The target is an ASCH domain-containing protein, or possibly one domain of it. Its site is a patch of loops bordered by helix and strand, and the binder is a helical minibinder of 77 residues.

Target sequence: MEYRVRAKFVLKKLPAFYQVLVDGTVANQKPDGAEIVSSMKQAKITGPDTIEWFETCYCPSPLKHERETVYDEYLENIETDLVQERGEIEGDSFWSFLEIHSKT

Starting binder: QTAFEDIVNMLIYIIQYYIGEYDPELEEELEEEVRSAETLEDLTNAFEALIEVLPLYTDDVEFYEEQFEEKLKKALQ

A model of the two together, with the target as the first chain:
Amino acid sequence: MEYRVRAKFVLKKLPAFYQVLVDGTVANQKPDGAEIVSSMKQAKITGPDTIEWFETCYCPSPLKHERETVYDEYLENIETDLVQERGEIEGDSFWSFLEIHSKT
Amino acid sequence: QTAFEDIVNMLIYIIQYYIGEYDPELEEELEEEVRSAETLEDLTNAFEALIEVLPLYTDDVEFYEEQFEEKLKKALQ
């Protein structure tokens, strides 16, 4: 199933979030690690502290494992909406923003 | 991704999510059956093997049966 996801990012958590996304911690997680990393690489900034992306999930409860293991630690106010197919989201790259805010 | 690949990805997801932590040998066996599938019949056989054990790990078996039937119909179109 395809979901449009919206969440709030937390500036002080971005360095730690970027680290787990690039060092293999998230990527090696089963079953969803690769999809999580891909989702964050494609996420768009759609408001002052807001990101949106599309994510594939096969669970009865939308993104349950992804939230419990990764997203809930680094993001807030996660909302999901079931969609028929992936569309386009207008906004600046969240990944580029992560790269900038993860340099100290 | 193709309709066939979507079924493969769903079955691997289910196996890893519910079984992988508790029975790594069964996980490997079920994943091998899914990954070796070349036809929709092979995927149906792999799914039937999975749902024989899935009730030990979750109450959501009917949900996955419905999802499998929906994806199978889509693949046959």
């Amino acid at each position: 199933m395809e979901y449009r996801v919206r969440a709030k990012f937390v500036l002080k958590k971005l360095p730690a979030f970027y680290q787990v996304l690039v060092d293999g911690t998230v990527a090696n997680q089963k079953p969803d690690g690769a999809e999580i990393v891909s989702s964050m690489k494609q996420a768009k900034i759609t408001g002052p502290d807001t990101i949106e992306w599309f994510e594939t999930c096969y669970c009865p409860s939308p993104l349950k494992h992804e939230r419990e293991t990764v997203y809930d630690e680094y993001l807030e106010n996660i909302e999901t909406d079931l969609v028929q197919e992936r569309g386009e989201i207008e906004g600046d790259s969240f990944w580029s923003f992560l790269e900038i805010h993860s340099k100290t | 991704q193709t309709a066939f690949e979507d079924i493969v990805n769903m079955l691997i997801y289910i196996i890893q999510y519910y079984i992988g932590e508790y029975d790594p040998e069964l996980e490997e066996e079920l994943e091998e059956e899914v990954r070796s599938a070349e036809t929709l019949e092979d995927l149906t056989n792999a799914f039937e093997a999975l749902i024989e054990v899935l009730p030990l790990y979750t109450d959501d078996v009917e949900f996955y049966e419905e999802q499998f039937e929906e994806k199978l119909k889509k693949a046959l179109q």

At the outset, binder helices 1 and 4 supply most of the contacts, meeting the target around Lys30, Pro31, Tyr58, Cys59 and Pro60. All structures and binding effects here are computed, not measured. Each design is compared with the reference, meaning the best design so far, beginning with the starting binder.

## Design 1: D6G

Is D6G tolerated without loss of affinity? No, predicted affinity drops. In helix 1, the binder's Asp6 hydrogen-bonds to target Tyr58, and with glycine there is no reliable bound arrangement. Losing that side chain may be the cause, though glycine also tends to weaken helices.

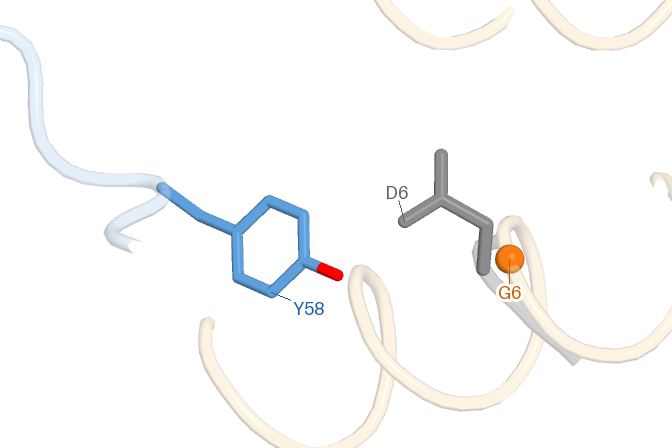
D6G beside target Tyr58, with the old side chain in gray, the new residue in orange and the target in blue. Throughout, dashed lines are the polar contacts of just the one model drawn; only those that persist from model to model count as bonds in the text.

## Design 2: Q16K

Does Q16K send binding up, down or leave it flat? Down, by prediction. The binder's Gln16, on helix 1, rests against target Lys30 and Pro31. The lysine version cannot be placed with confidence, possibly because it brings a positive charge close to that of Lys30.

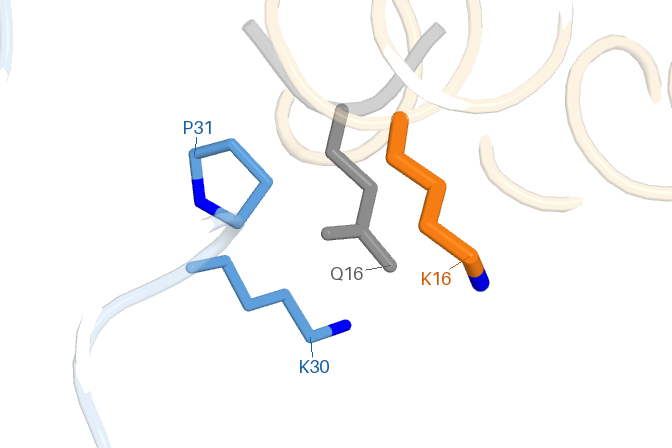
Q16K with target Lys30 and Pro31.

## Design 3: M10I/F63N/Y64E

Does M10I/F63N/Y64E retain, exceed or fall short of the reference's binding? It is predicted to fall far short. In the reference, binder Met10 lies against target Tyr58. From helix 4, binder Phe63 covers target Met1, Cys59 and Pro60, and binder Tyr64 also meets that proline.

The edited binder finds no convincing fit. Trading two aromatic rings for polar groups plausibly strips away hydrophobic packing, but no single edit can be blamed.

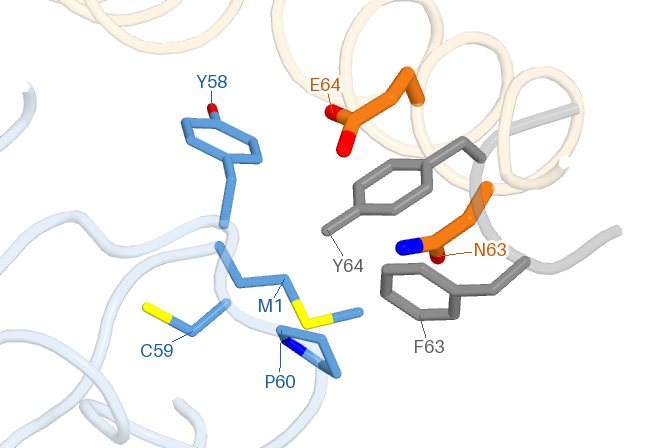
F63N and Y64E with target Met1, Tyr58, Cys59 and Pro60.

## Design 4: Y64W

Can the binder take Y64W without losing affinity? No, modelled affinity is lower. Binder Tyr64 sits against target Pro60, a common pairing of rings. Tryptophan is aromatic too, yet it leaves the docking uncertain, so the larger ring may not fit this spot.

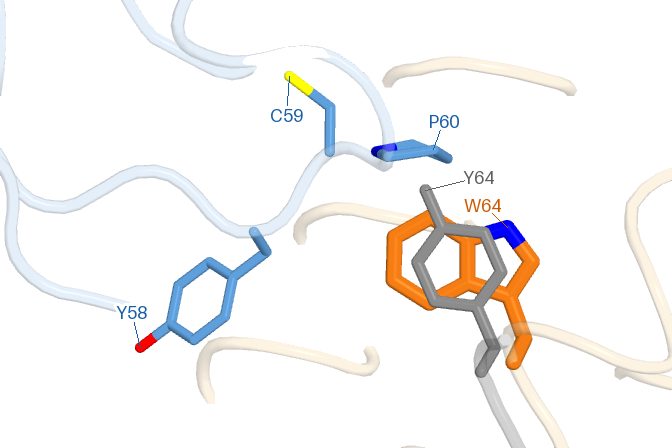
Y64W with target Tyr58, Cys59 and Pro60.

## Design 5: P24E

Up, down or flat: what does P24E do to binding? Flat, in the prediction, so the edit is not kept. Neither residue at this helix 2 position holds a contact with the target. Elsewhere, binder Tyr64 gains a hydrogen bond to the backbone of target Tyr58, with no evident benefit.

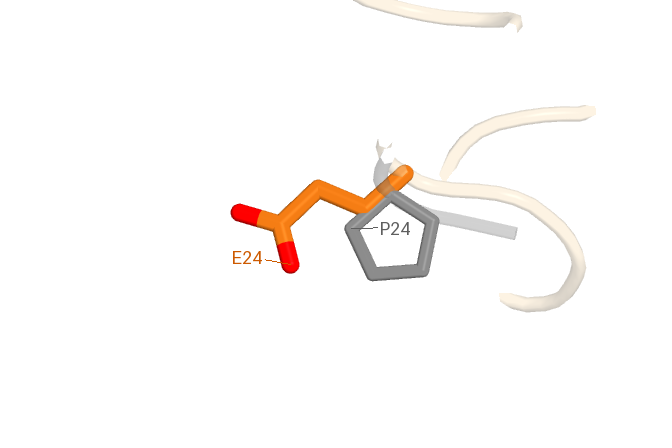
P24E, with no target residue near enough to draw.

## Design 6: Y18E

Does Y18E match, beat or trail the reference? It matches it in predicted binding, and the reference stays. Binder Tyr18, on helix 1, only grazes target Pro60, and glutamate gives up that apparently dispensable touch. A hydrogen bond also appears between binder Tyr13 and target Glu66.

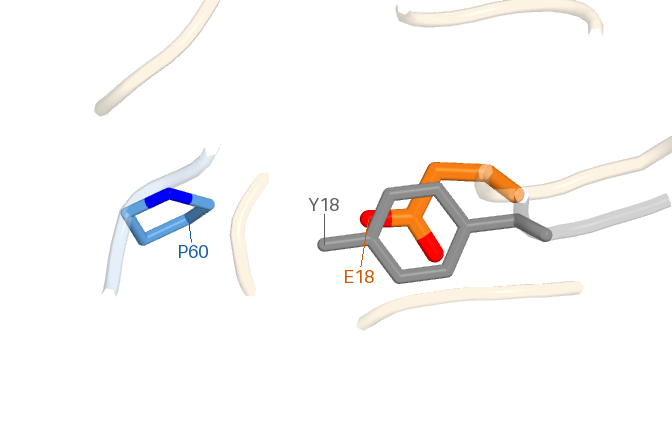
Y18E near target Pro60.

## Design 7: Y13F

Is Y13F tolerated without loss of affinity? Yes, and predicted affinity even improves, making this the new reference. At position 13 of helix 1, either ring nestles against target Pro31, Tyr58 and Cys59. The edit removes only a hydroxyl, which may be costly to bury among these largely nonpolar neighbors.

Hydrogen bonds also form from binder Gln1 to target Tyr58 and from binder Tyr64 to that residue's backbone, though the latter arose with P24E without helping.

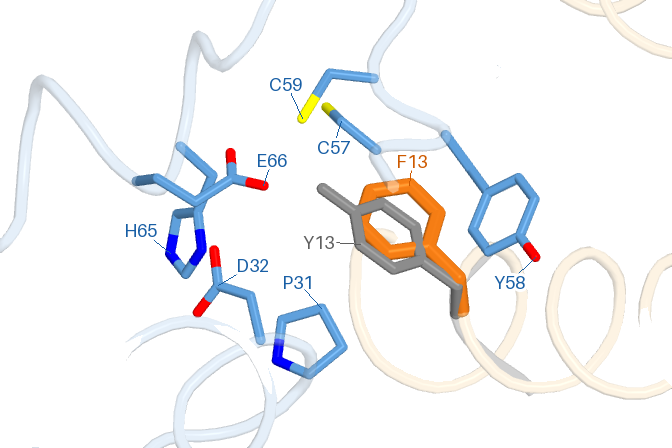
Y13F amid target residues including Pro31, Tyr58, Cys59 and Glu66.

## Design 8: Y18W

Does binding rise, fall or hold with Y18W? It is predicted to fall. Like the binder's Tyr18, tryptophan merely brushes target Pro60, so the contacts do not explain the loss.

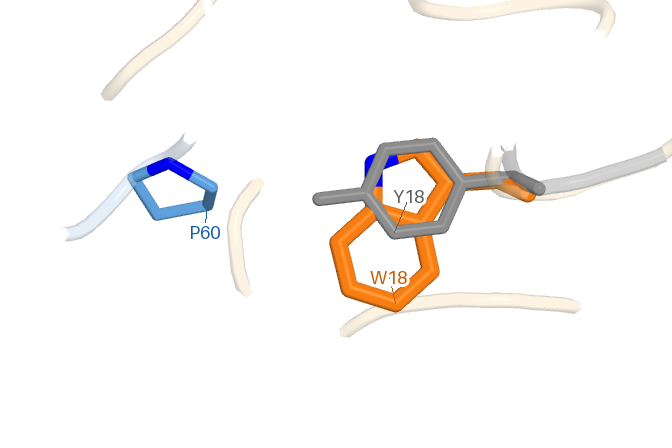
Y18W near target Pro60.

## Design 9: Y17L

Does Y17L retain, exceed or fall short of the reference's binding? It exceeds it by a large predicted margin, and the reference now carries Y13F/Y17L. On helix 1, binder Leu17 touches target Pro31 and His65, just as the tyrosine does. Since the partners are unchanged, the likely difference is fit: a smaller aliphatic side chain may settle against them more easily than a rigid ring.

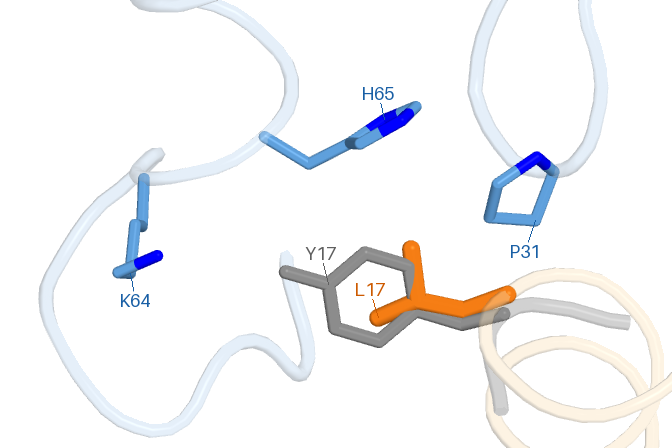
Y17L with target Pro31, Lys64 and His65.

## Design 10: E38K

Does affinity survive E38K? Yes, computed affinity is essentially unchanged, and the edit is left behind. This binder loop position makes no lasting contact with the target before or after, which probably explains why reversing its charge matters so little.

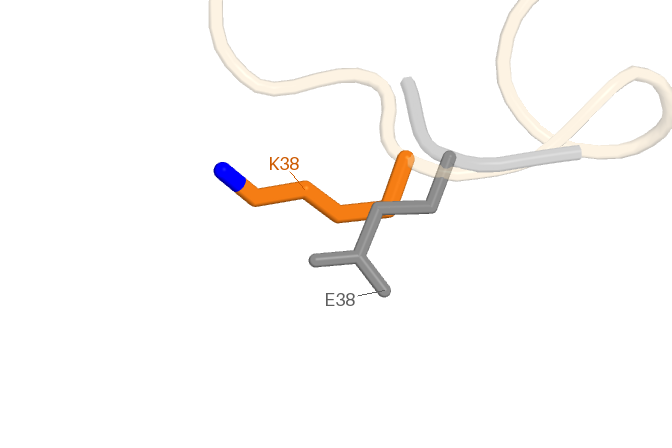
E38K, with no target residue within drawing range.

## Design 11: Q16Y

Is binding up, down or flat with Q16Y? Down, as modelled. Tyrosine lies against target Lys30 and Pro31, as the binder's Gln16 does. The added bulk reaches no new partner, and a slimmer polar side chain may be better suited to the space beside the lysine.

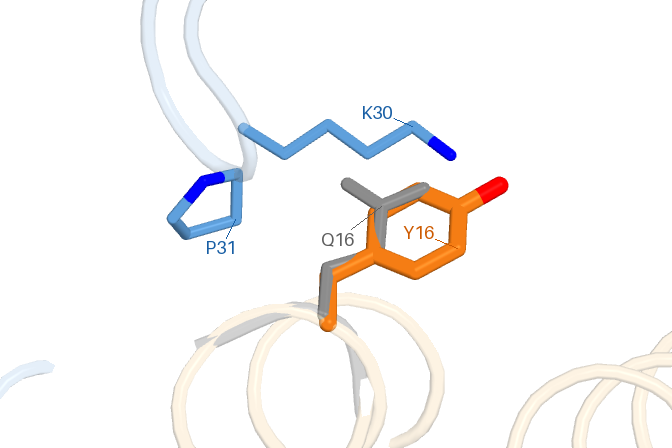
Q16Y with target Lys30 and Pro31.

## Design 12: A3P

Does A3P keep, surpass or lag the reference's binding? It is expected to keep it, and the reference stands. Neither residue engages the target steadily. Proline usually disrupts helices, but it is often accepted in the first turn, which may be why helix 1 tolerates it here.

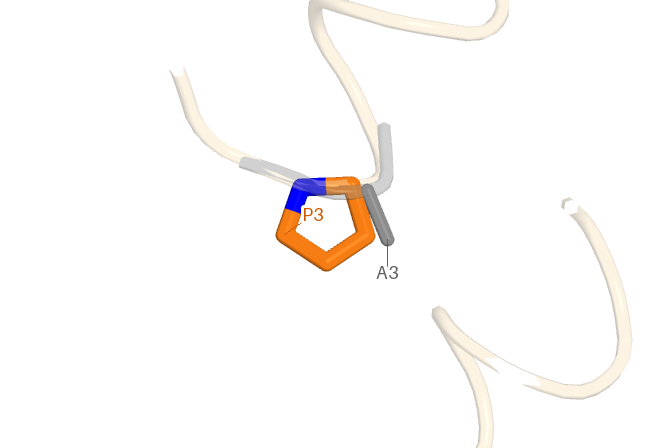
A3P, with no target residue close enough to show.

## Design 13: F13Y

Is the reversal F13Y tolerated without loss of affinity? No, predicted affinity is lost, so the binder keeps Phe13. Tyrosine preserves the packing against target Pro31, Tyr58 and Cys59 and adds a hydrogen bond to target Glu66. Polar groups must shed water to pair up, and this bond may not repay that cost.

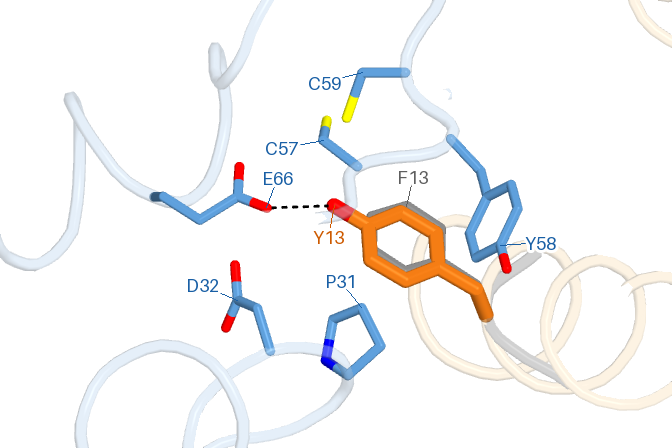
F13Y with target residues including Pro31, Tyr58, Cys59 and Glu66.

## Design 14: L76Q

Which way does L76Q move binding, if at all? The prediction is flat, and the edit is not carried forward. Near the end of binder helix 4, neither leucine nor glutamine has a stable partner on the target, so the interface seems to have little at stake.

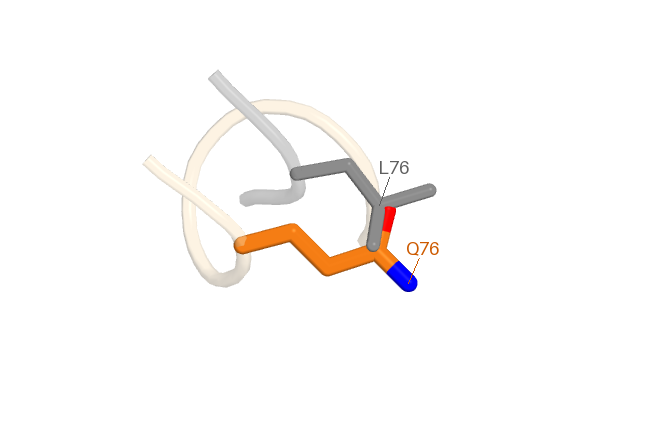
L76Q, with no target residue near enough to appear.

## Design 15: Q16W

Does Q16W retain, exceed or fall short of the reference's binding? It falls short in the prediction. Tryptophan keeps the contacts that binder Gln16 makes with target Lys30 and Pro31. With lysine and tyrosine also losing here, the position appears to prefer a neutral, polar side chain of modest size.

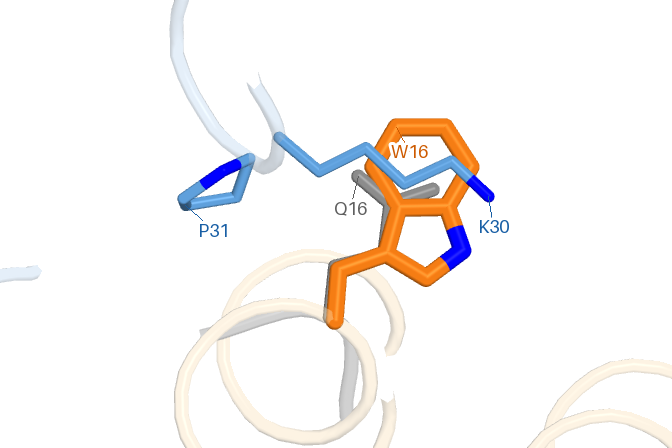
Q16W with target Lys30 and Pro31.

## Design 16: L17M

Can the binder accept L17M without losing affinity? Yes, predicted affinity holds level, though leucine stays in the reference. Methionine meets the same target residues, Pro31 and His65, and the backbone of binder Asp6 gains a hydrogen bond to target Tyr58. The tie suggests that position 17 suits nonaromatic, hydrophobic side chains of about this size.

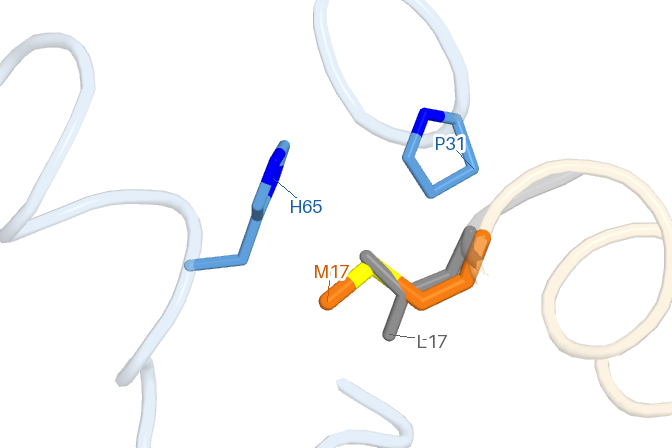
L17M with target Pro31 and His65.

## Design 17: E21P/E28A/E70I

Up, down or flat: how does E21P/E28A/E70I affect binding? Up, by prediction, and all three edits join the reference. They sit in a binder loop, helix 2 and helix 4 respectively, and none makes a persistent target contact before or after.

The contacts therefore offer no explanation. A stiffer loop or a less negative binder might help, but the edits arrive together and none can claim the credit.

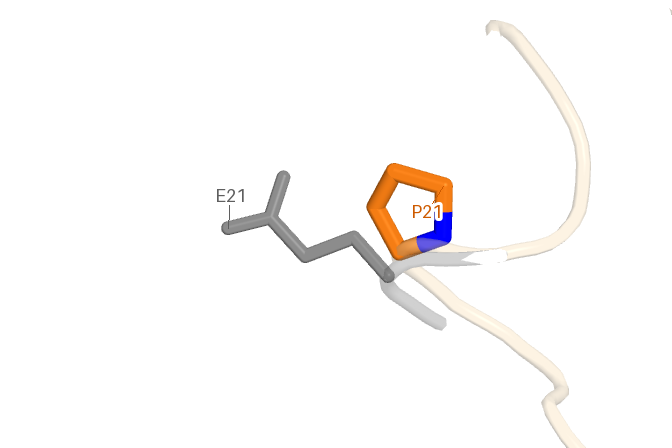
E21P, with no target residue close enough to draw.

## Design 18: D6Y/M10V/F13V

Does D6Y/M10V/F13V match, beat or trail the reference? It trails far behind in predicted binding. In the reference, binder Asp6 hydrogen-bonds to target Tyr58, while binder Met10 and Phe13 press against it, the latter also reaching target Pro31 and Cys59.

After the edits, no dependable complex emerges. Valine's short reach and poor fit to helices could contribute, as could the loss of the aspartate, but these effects cannot be separated.

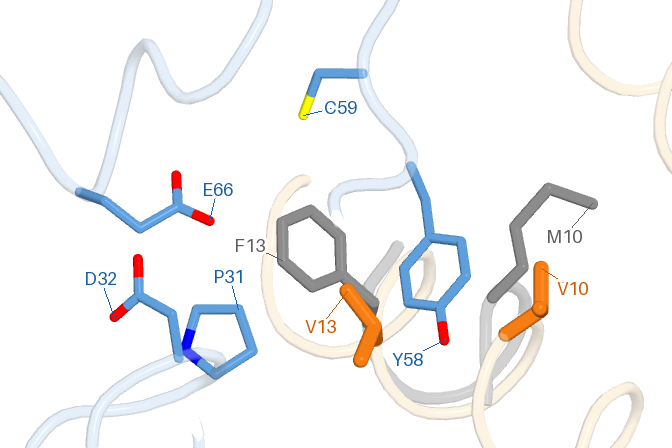
M10V and F13V with target Pro31, Asp32, Tyr58, Cys59 and Glu66.

## Design 19: L17E

Is L17E tolerated without loss of affinity? No, predicted affinity falls sharply. Binder Leu17 spans target Pro31 and His65, whereas glutamate keeps only the histidine contact. The edit probably pays twice, giving up packing on the proline and putting a charge where a hydrophobic group fits well.

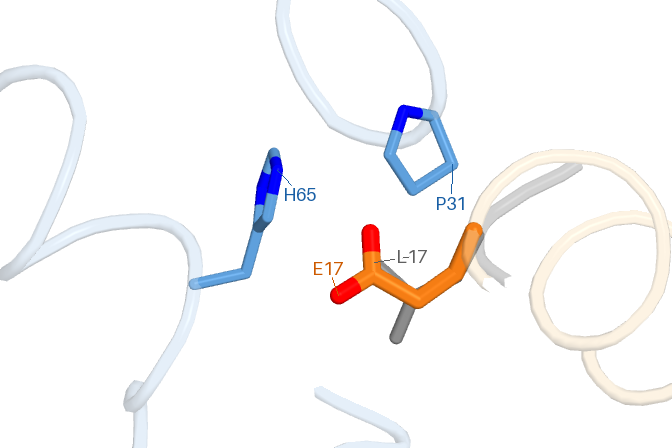
L17E with target Pro31 and His65.

## What this target wants

The best design overall is design 17, which carries Y13F/Y17L/E21P/E28A/E70I. It is predicted to bind far better than the starting binder, and its interface is modelled with confidence.

Final binder: QTAFEDIVNMLIFIIQLYIGPYDPELEAELEEEVRSAETLEDLTNAFEALIEVLPLYTDDVEFYEEQFEIKLKKALQ

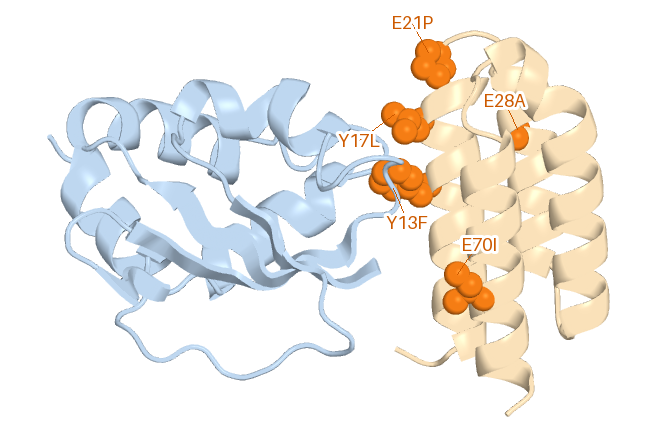
The final complex, with the target in pale blue, the binder in pale orange and the side chains that differ from the start as orange spheres.

The predictions favor a binder that surrounds target Tyr58, here with a hydrogen bond from binder Asp6 and packing from binder Asn9, Met10, Phe13 and Lys71. Next door, binder Asp60, Phe63 and Tyr64 cover target Pro60, with that tyrosine also bonding to the backbone of target Tyr58. Binder Phe63 and Gln67 extend the interface to target Met1.

Around target Pro31, the predictions favor phenylalanine at binder position 13, glutamine at 16, and leucine or methionine at 17. They disfavor tyrosine at 13 even when it makes a hydrogen bond, lysine or large rings at 16, and tyrosine or glutamate at 17. Elsewhere on the binder, they argue against glycine at 6, tryptophan at 18 or 64, and replacing several of the residues that grip target Tyr58 and Pro60 at once.